The target is LA_2151, an uncharacterized protein from Leptospira interrogans serogroup Icterohaemorrhagiae serovar Lai. Its site spans helices and adjoining loops, mixing hydrophobic side chains with polar and charged ones.

Target sequence: MKAGVAPNGRPYQVLIAENSRFQAKQLAQILESEGYQVIGFAENGKELVKLYDEHRLVDLITLDLNLPVMDGYATFFEIKGKGVLPRIVIVSEENTPAVLKNLIDEGAMDYIPKPIKREKILEKVNAAIKKVPKV

The binder is a 121-residue nanobody (VHH) that starts as: EVQLVESGGGVVQPGGSLRLSCAASGFELSYFTMSWVRQAPGKGPEWVSSIISGGDPTLYADSVKGRFTISRDNSKNTLYLQMNSLRPEDTALYYCARDLLNPKRLKGKYSSQGTLVTVSS

Co-folded model of the target and the binder:
């Protein structure tokens, strides 16, 4: 049974927030290979907030911190302020340890540094999908 | 076009205070995590503090906790660093940054030029 498919046969739904179209497609192909369903792409933080408002039952979001218009840090907290925090896995270039620790402490499920590697992405996303979203 | 212009450096006695400013243009400061970084003479850059826009959590390096306060005024699109109880080891070039892409070198995609803070008697 593929990890991206729930026990009832429903694919887990994913939103991807990533400014680079190449990297967004790379992430989507990796996740879809495990049965996840990518239901939308956001190229900036404001676009992700809008997609999330339209898809509040999404199972997981992959979030780059370096987004234009509104960065991923601000985006994370905007979504958190809407109530129940969805599963969010950070997929971004390296950042200061204190900033990353703060996001994990505030409820991000995990952090995956770029470059995007299939094994690491699936290890962390498959682990995150098994957890209950934090409040 | 994105610009960051800092000010407020100078010479101050140990135990003294300074307030640094970083005026932003070309973007809305409230939508971005902003950071202060310093570089002491002959040393590599050191992260000092960050403010995260979406809830305004503030983060500090252990070396400055309790003495420095990062803040911003969104109506003026300006970032601040209040530095109290200054010590000689705080002597450095201080700059502000957006989009920190290299934590080892602490260069953002957009960084200010830097303002010198000297702490000596």
């Amino acid at each position: 049974m593929k990890a991206g498919v729930a026990p009832n046969g429903r694919p887990y739904q994913v939103l991807i927030a990533e400014n680079s179209r190449f990297q967004a497609k790379q992430l989507a192909q990796i996740l879809e290979s495990e049965g996840y369903q990518v239901i939308g792409f956001a190229e900036n933080g404001k676009e992700l907030v809008k997609l999330y408002d339209e898809h509040r039952l999404v199972d997981l979001i992959t979030l780059d911190l370096n987004l234009p218009v509104m960065d991923g840090y601000a985006t994370f907290f905007e979504i958190k302020g809407k109530g129940v925090l969805p599963r969010i896995v950070i997929v971004s270039e390296e950042n200061t340890p204190a900033v990353l620790k703060n996001l994990i402490d505030e409820g991000a499920m995990d952090y995956i540094p770029k470059p995007i590697k299939r094994e690491k992405i699936l290890e962390k996303v498959n682990a995150a999908i098994k957890k209950v979203p934090k409040v | 076009e994105v610009q960051l212009v800092e000010s407020g450096g100078g010479v101050v006695q140990p135990g003294g205070s300074l307030r640094l400013s970083c005026a932003a243009s070309g973007f809305e400061l409230s939508y971005f995590t902003m950071s202060w970084v310093r570089q002491a003479p002959g040393k590599g850059p050191e992260w000092v503090s960050s403010i995260i826009s979406g809830g305004d959590p503030t983060l500090y390096a252990d070396s400055v906790k309790g003495r420095f306060t990062i803040s911003r005024d969104n109506s003026k699109n300006t970032l601040y660093l209040q530095m109290n109880s200054l010590r000689p080891e705080d002597t450095a070039l201080y700059y502000c940054a957006r989009d920190l892409l290299n934590p080892k070198r602490l260069k953002g995609k957009y960084s200010s030029q830097g303002t010198l803070v000297t702490v000596s008697s």

All structures and changes in binding here are computed, not measured. Each trial alters the parent, meaning the best design so far. Target residues are always marked as such; all others belong to the binder.

## Trial 1

Q: Ile52 rests against target Tyr73, Phe77 and Asn102. What does Ile52Leu do?

A: Predicted affinity is about the same, so the parent stays. Of those partners, Leu52 keeps only target Tyr73. Tyr31 loses its hydrogen bond to target Lys46, but new Leu100 contacts with target Tyr73, Glu94 and Val99 may compensate.

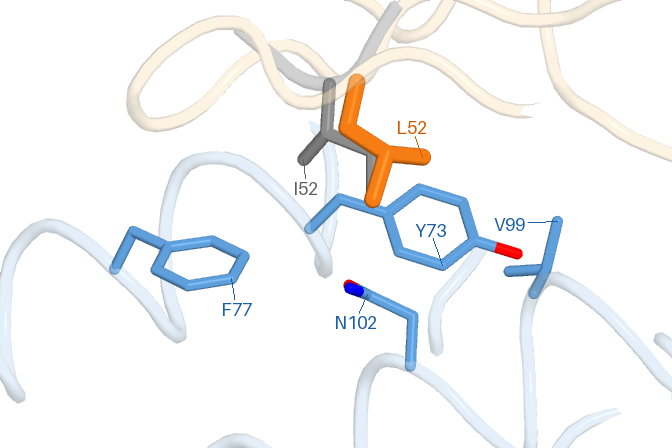
Ile52Leu, with the old side chain gray, the new one orange, and target Tyr73, Phe77, Val99 and Asn102 blue. Only one of the repeated predictions is pictured each time, with dashes for its possible hydrogen bonds; a bond that most other predictions lack is treated as absent in the text.

## Trial 2

Q: Thr33 makes a backbone hydrogen bond to target Asp71 and touches target Tyr73. How does Thr33Leu fare?

A: Predicted affinity rises, and this design becomes the parent. Leu33 keeps both interactions and also reaches target Val99. The longer, nonpolar side chain probably fills this hydrophobic patch better.

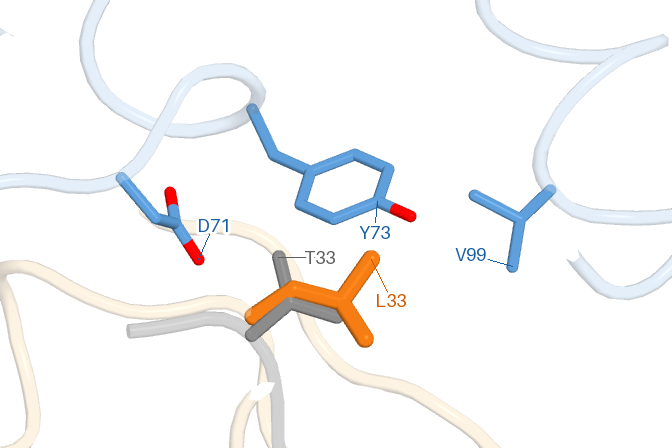
Thr33Leu with target Asp71, Tyr73 and Val99.

## Trial 3

Q: Leu33 touches target Tyr73 and Val99, Leu101 target Asn66, and Pro103 target Glu94 and Asn95; Gly55 has no steady partner. What follows from Leu33Arg, Gly55Arg, Leu101Pro and Pro103Ser?

A: Predicted affinity falls. Arg33 forms a salt bridge with target Glu94 and a hydrogen bond to target Tyr73 but leaves target Val99, while Pro101 and Ser103 only graze the surface. Lost packing may outweigh the polar gains, though no single substitution can be blamed.

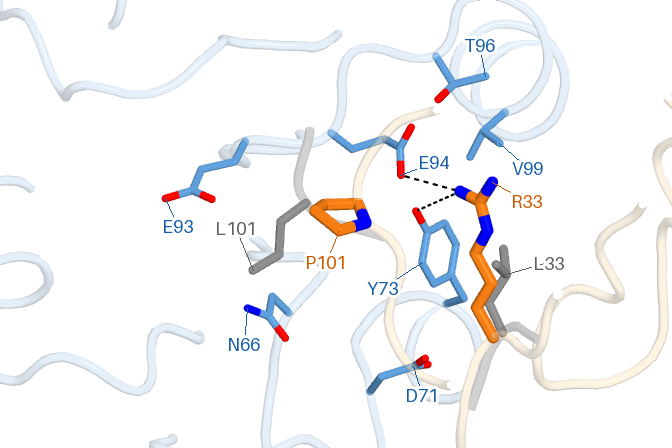
Leu33Arg and Leu101Pro with target Asn66, Tyr73, Glu94 and Val99.

## Trial 4

Q: Tyr31 lies against target Lys46 and Met70, Leu33 against target Tyr73 and Val99, and Pro57 makes no lasting contact. What about Tyr31Asp, Leu33Thr and Pro57Leu?

A: Predicted affinity is far lower, and no reliable binding arrangement emerges. Thr33 reverses the earlier gain, and Asp31 may suffer from placing a negative charge near target Asp71.

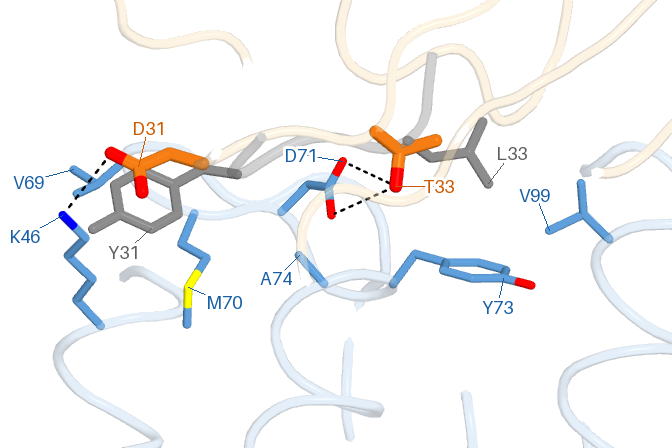
Tyr31Asp and Leu33Thr with target Lys46, Met70, Asp71 and Tyr73.

## Trial 5

Q: Leu59 contacts target Val99 and Asn102. What is the effect of Leu59Val?

A: Predicted affinity is lower. Val59 meets target Ala98 instead, Trp47 loses target Thr96 and Ala98, and Ile52 loses target Phe77. Despite gains elsewhere, valine seems too short to preserve the packing along this helix.

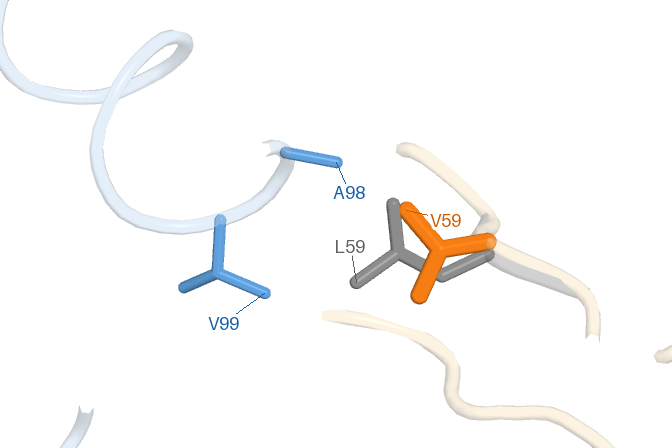
Leu59Val with target Ala98 and Val99, the old binder laid onto the new pose.

## Trial 6

Q: Ser30 grazes target Ala74, while Phe32 touches target Val69 and Asp71, Ile52 target Phe77, and Pro103 target Glu94 and Asn95. How do Ser30Leu, Phe32Tyr, Ile52Trp and Pro103Arg fare?

A: Predicted affinity falls sharply. The binder cannot be placed with confidence, so contacts offer no explanation. All four side chains grow, making crowding one possibility.

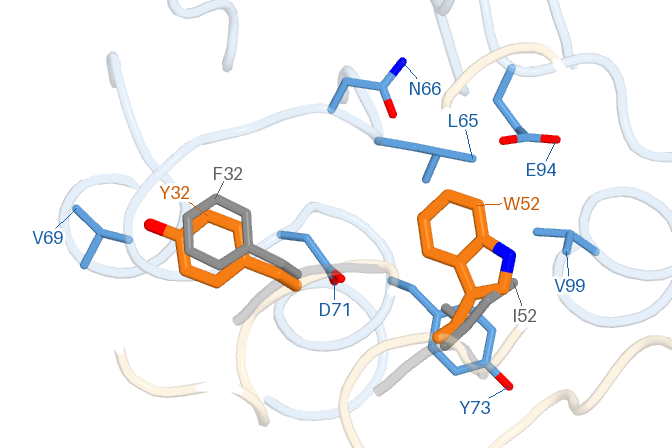
Ile52Trp and Phe32Tyr with target Val69, Asp71, Tyr73 and Val99, the old binder laid onto the new pose.

## Trial 7

Q: Phe32 sits on target Val69 and Asp71, Leu101 on target Asn66, and Gly55 lacks a steady partner. What do Phe32Leu, Gly55Arg and Leu101His do?

A: They leave predicted affinity far lower and the complex uncertain. Losing the aromatic ring at position 32 is a plausible cause, but this trial cannot separate the three.

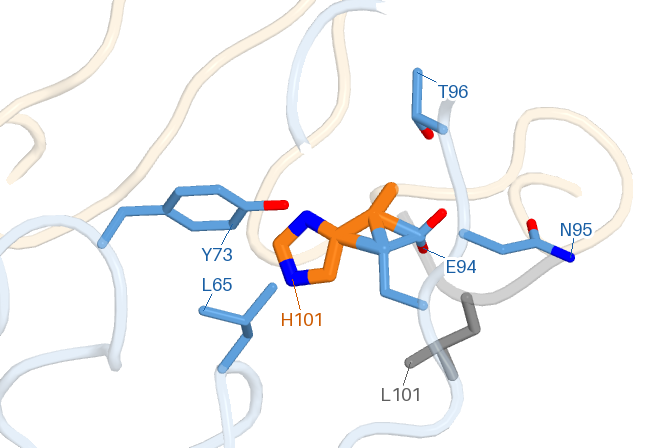
Leu101His with target Leu65, Tyr73 and Glu94, the old binder laid onto the new pose.

## Trial 8

Q: Tyr31 touches target Lys46 and Met70, Leu33 target Tyr73 and Val99, and Leu101 target Asn66; Asn102 brushes target Glu94. What comes of Tyr31Gln, Leu33His, Leu101Arg and Asn102His?

A: Predicted affinity falls steeply, with no dependable structure to inspect. Three packing residues become more polar at once, which probably strips away hydrophobic contact.

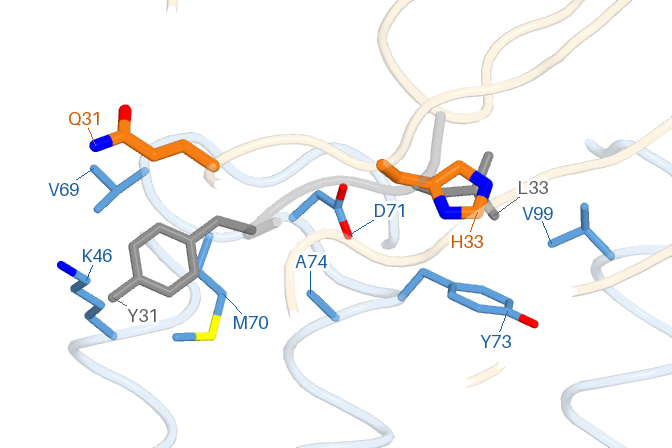
Tyr31Gln and Leu33His with target Lys46, Met70, Tyr73 and Val99.

## Trial 9

Q: Gly54 skims target Phe77, Gly55 has no regular partner, and Leu101 meets target Asn66. What happens with Gly54Ala, Gly55Arg and Leu101His?

A: Predicted affinity holds about level, and the parent stays. Ala54 settles against target Phe77, and His101 hydrogen-bonds to target Asn66 and, backbone to backbone, target Asn95. The contacts do not explain the lack of gain. Since Arg55 and His101 are tolerated here, Phe32Leu becomes the likeliest cause of the fall in trial 7.

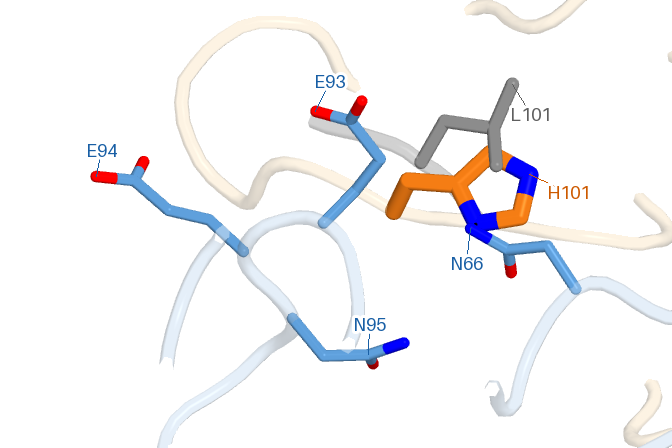
Leu101His with target Asn66, Glu93, Glu94 and Asn95.

## Trial 10

Q: Phe32 touches target Val69 and Asp71, Leu59 touches target Val99 and Asn102, and Asp99 lies near the like-charged target Asp71. What results from Phe32Lys, Leu59Ile and Asp99Asn?

A: Predicted affinity is lower, and the binder's placement is unclear. Any relief of charge repulsion is perhaps outweighed by disturbed packing at positions 32 and 59.

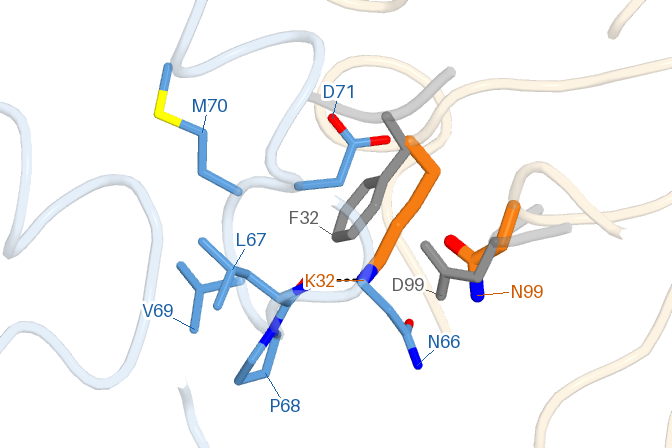
Phe32Lys and Asp99Asn with target Pro68, Val69 and Asp71.

## Trial 11

Q: Leu33 contacts target Tyr73 and Val99, Ile52 target Phe77, and Pro103 target Glu94 and Asn95; Leu106 grazes target Thr96. How do Leu33Ala, Ile52Ala, Pro103Glu and Leu106Pro compare?

A: Predicted affinity falls, and no convincing complex is modelled. The alanines probably give up hydrophobic packing, and Glu103 may be repelled by target Glu94.

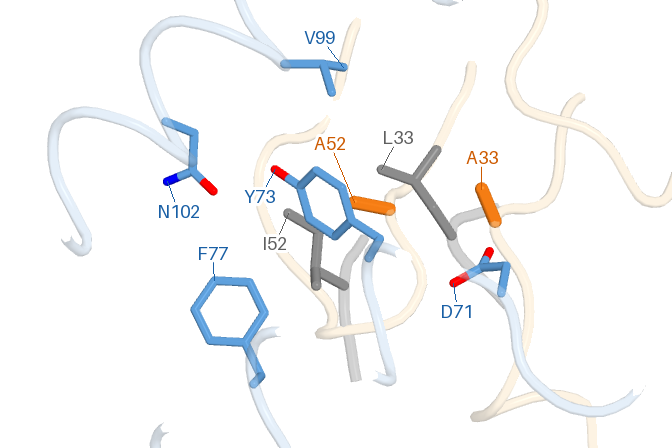
Leu33Ala and Ile52Ala with target Tyr73, Phe77 and Val99.

## Trial 12

Q: Ser50 and Leu106 brush target Val99 and Thr96, respectively. Leu59 touches target Val99 and Asn102, and Pro103 target Glu94 and Asn95. What about Ser50Trp, Leu59Val, Pro103Ser and Leu106Ser?

A: The result is lower predicted affinity. The binder shifts, with Trp50 against target Ala98 and Val99 and Ser103 hydrogen-bonded to target Glu93, while Val59 and Trp47 lose their packing. Leu59Val, unfavorable alone, probably contributes.

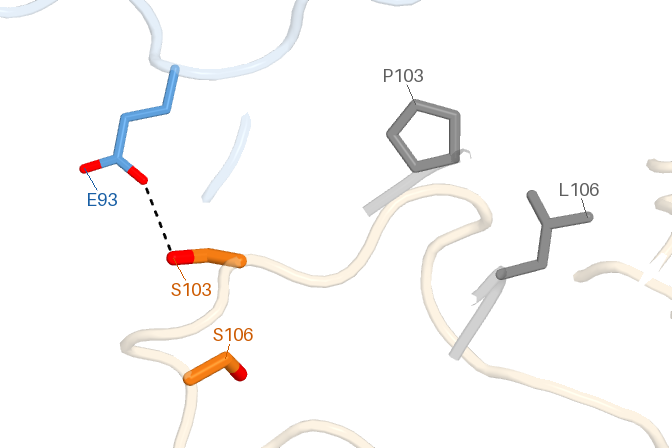
Pro103Ser and Leu106Ser with target Glu93, the old binder laid onto the new pose.

## Trial 13

Q: Phe32 rests on target Val69 and Asp71. What does Phe32Trp do?

A: Predicted affinity falls, leaving the binding geometry in doubt. Aromatic character alone appears insufficient. Designs with tyrosine, leucine or lysine here also lost ground, albeit alongside other substitutions, suggesting that this loop suits phenylalanine's particular size and nonpolar ring.

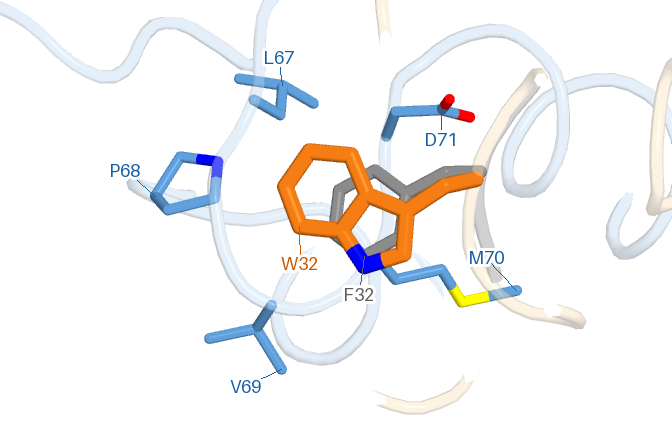
Phe32Trp with target Pro68, Val69, Met70 and Asp71.

## Trial 14

Q: Ile52 touches target Phe77, Leu101 touches target Asn66, and Gly55 has no steady contact. What follows from Ile52Leu, Gly55Arg and Leu101His?

A: Predicted affinity is higher, and all three pass into the parent. Leu52 lies against target Tyr73 and Val99, Arg55 takes over target Phe77, and His101 nestles among target Leu65, Asn66, Tyr73 and Glu94. Ser53 gains hydrogen bonds to target Asp71 and Ala74, though Trp47 loses its packing. These substitutions brought no gain in trials 1 and 9, so they may work jointly, with Arg55 covering the ring that Leu52 leaves.

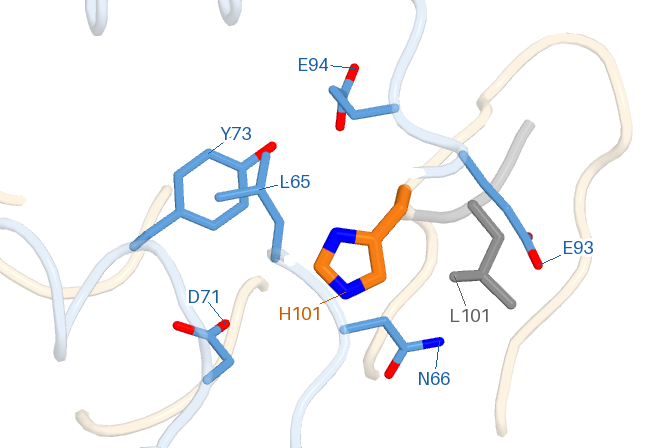
Leu101His with target Leu65, Asn66, Tyr73 and Glu94.

## Trial 15

Q: Gly54 grazes target Ala74 and Phe77, Pro57 skims target Asn102, Leu100 has no steady partner, and Pro103 rests on target Thr96. How do Gly54Ala, Pro57Leu, Leu100Ser and Pro103Arg fare?

A: Predicted affinity rises sharply, and all four are kept. Ala54 fits against target Tyr73 and Phe77, and Leu57 against target Asn102. Ser100 makes a backbone hydrogen bond to target Asn66, and Arg103 a hydrogen bond to target Thr96. His101 gains hydrogen bonds to target Asp71 and Glu94, while Asp99 no longer sits close to target Asp71. Fuller helix packing and better polar pairing with the loops probably both help, though no substitution is isolated.

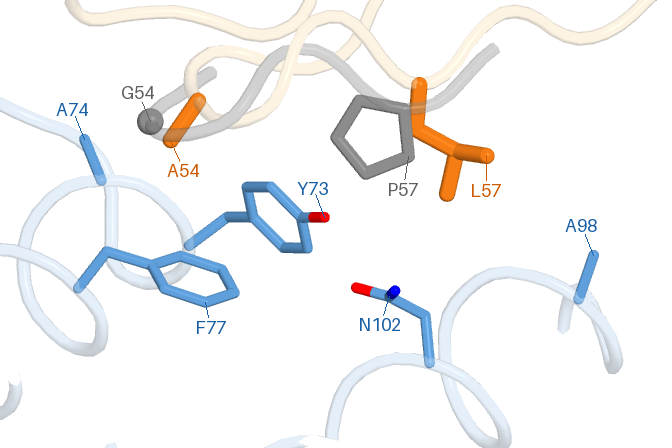
Gly54Ala and Pro57Leu with target Tyr73, Phe77 and Asn102.

## What the predictions favor

The best design comes from trial 15, with far higher predicted affinity than the start and a confidently modelled interface. It carries Thr33Leu, Ile52Leu, Gly54Ala, Gly55Arg, Pro57Leu, Leu100Ser, Leu101His and Pro103Arg.

Final sequence: EVQLVESGGGVVQPGGSLRLSCAASGFELSYFLMSWVRQAPGKGPEWVSSILSARDLTLYADSVKGRFTISRDNSKNTLYLQMNSLRPEDTALYYCARDSHNRKRLKGKYSSQGTLVTVSS

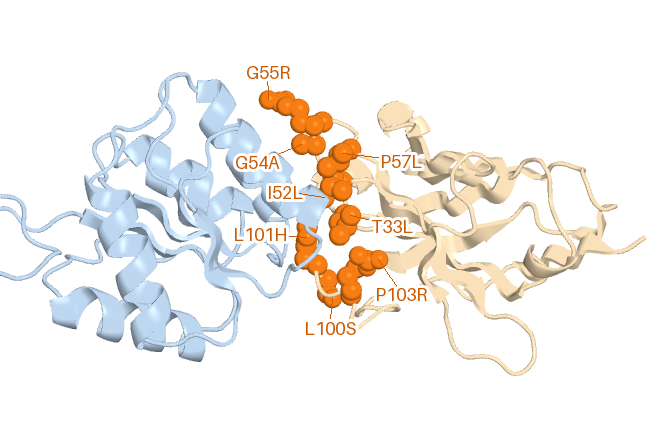
The final complex, target pale blue and binder pale orange, with side chains that differ from the start as orange spheres.

Along the loop around target Asp71, the predictions favor Tyr31, Phe32 and a nonpolar Leu33, with single substitutions supporting the latter two. The helical surface bearing target Tyr73, Phe77, Val99 and Asn102 suits leucines at 52 and 57, a small alanine at 54 and a long arginine at 55. The polar loops suit hydrogen-bonding partners: Ser53, Ser100, His101, Asn102 and Arg103. Support for these last two groups comes from combinations and modelled contacts.

The predictions argue against enlarging Phe32 or shortening Leu59. Less directly, they disfavor other replacements of Phe32, losing the ring at 31, and small or polar side chains at 33, even one that gains a salt bridge.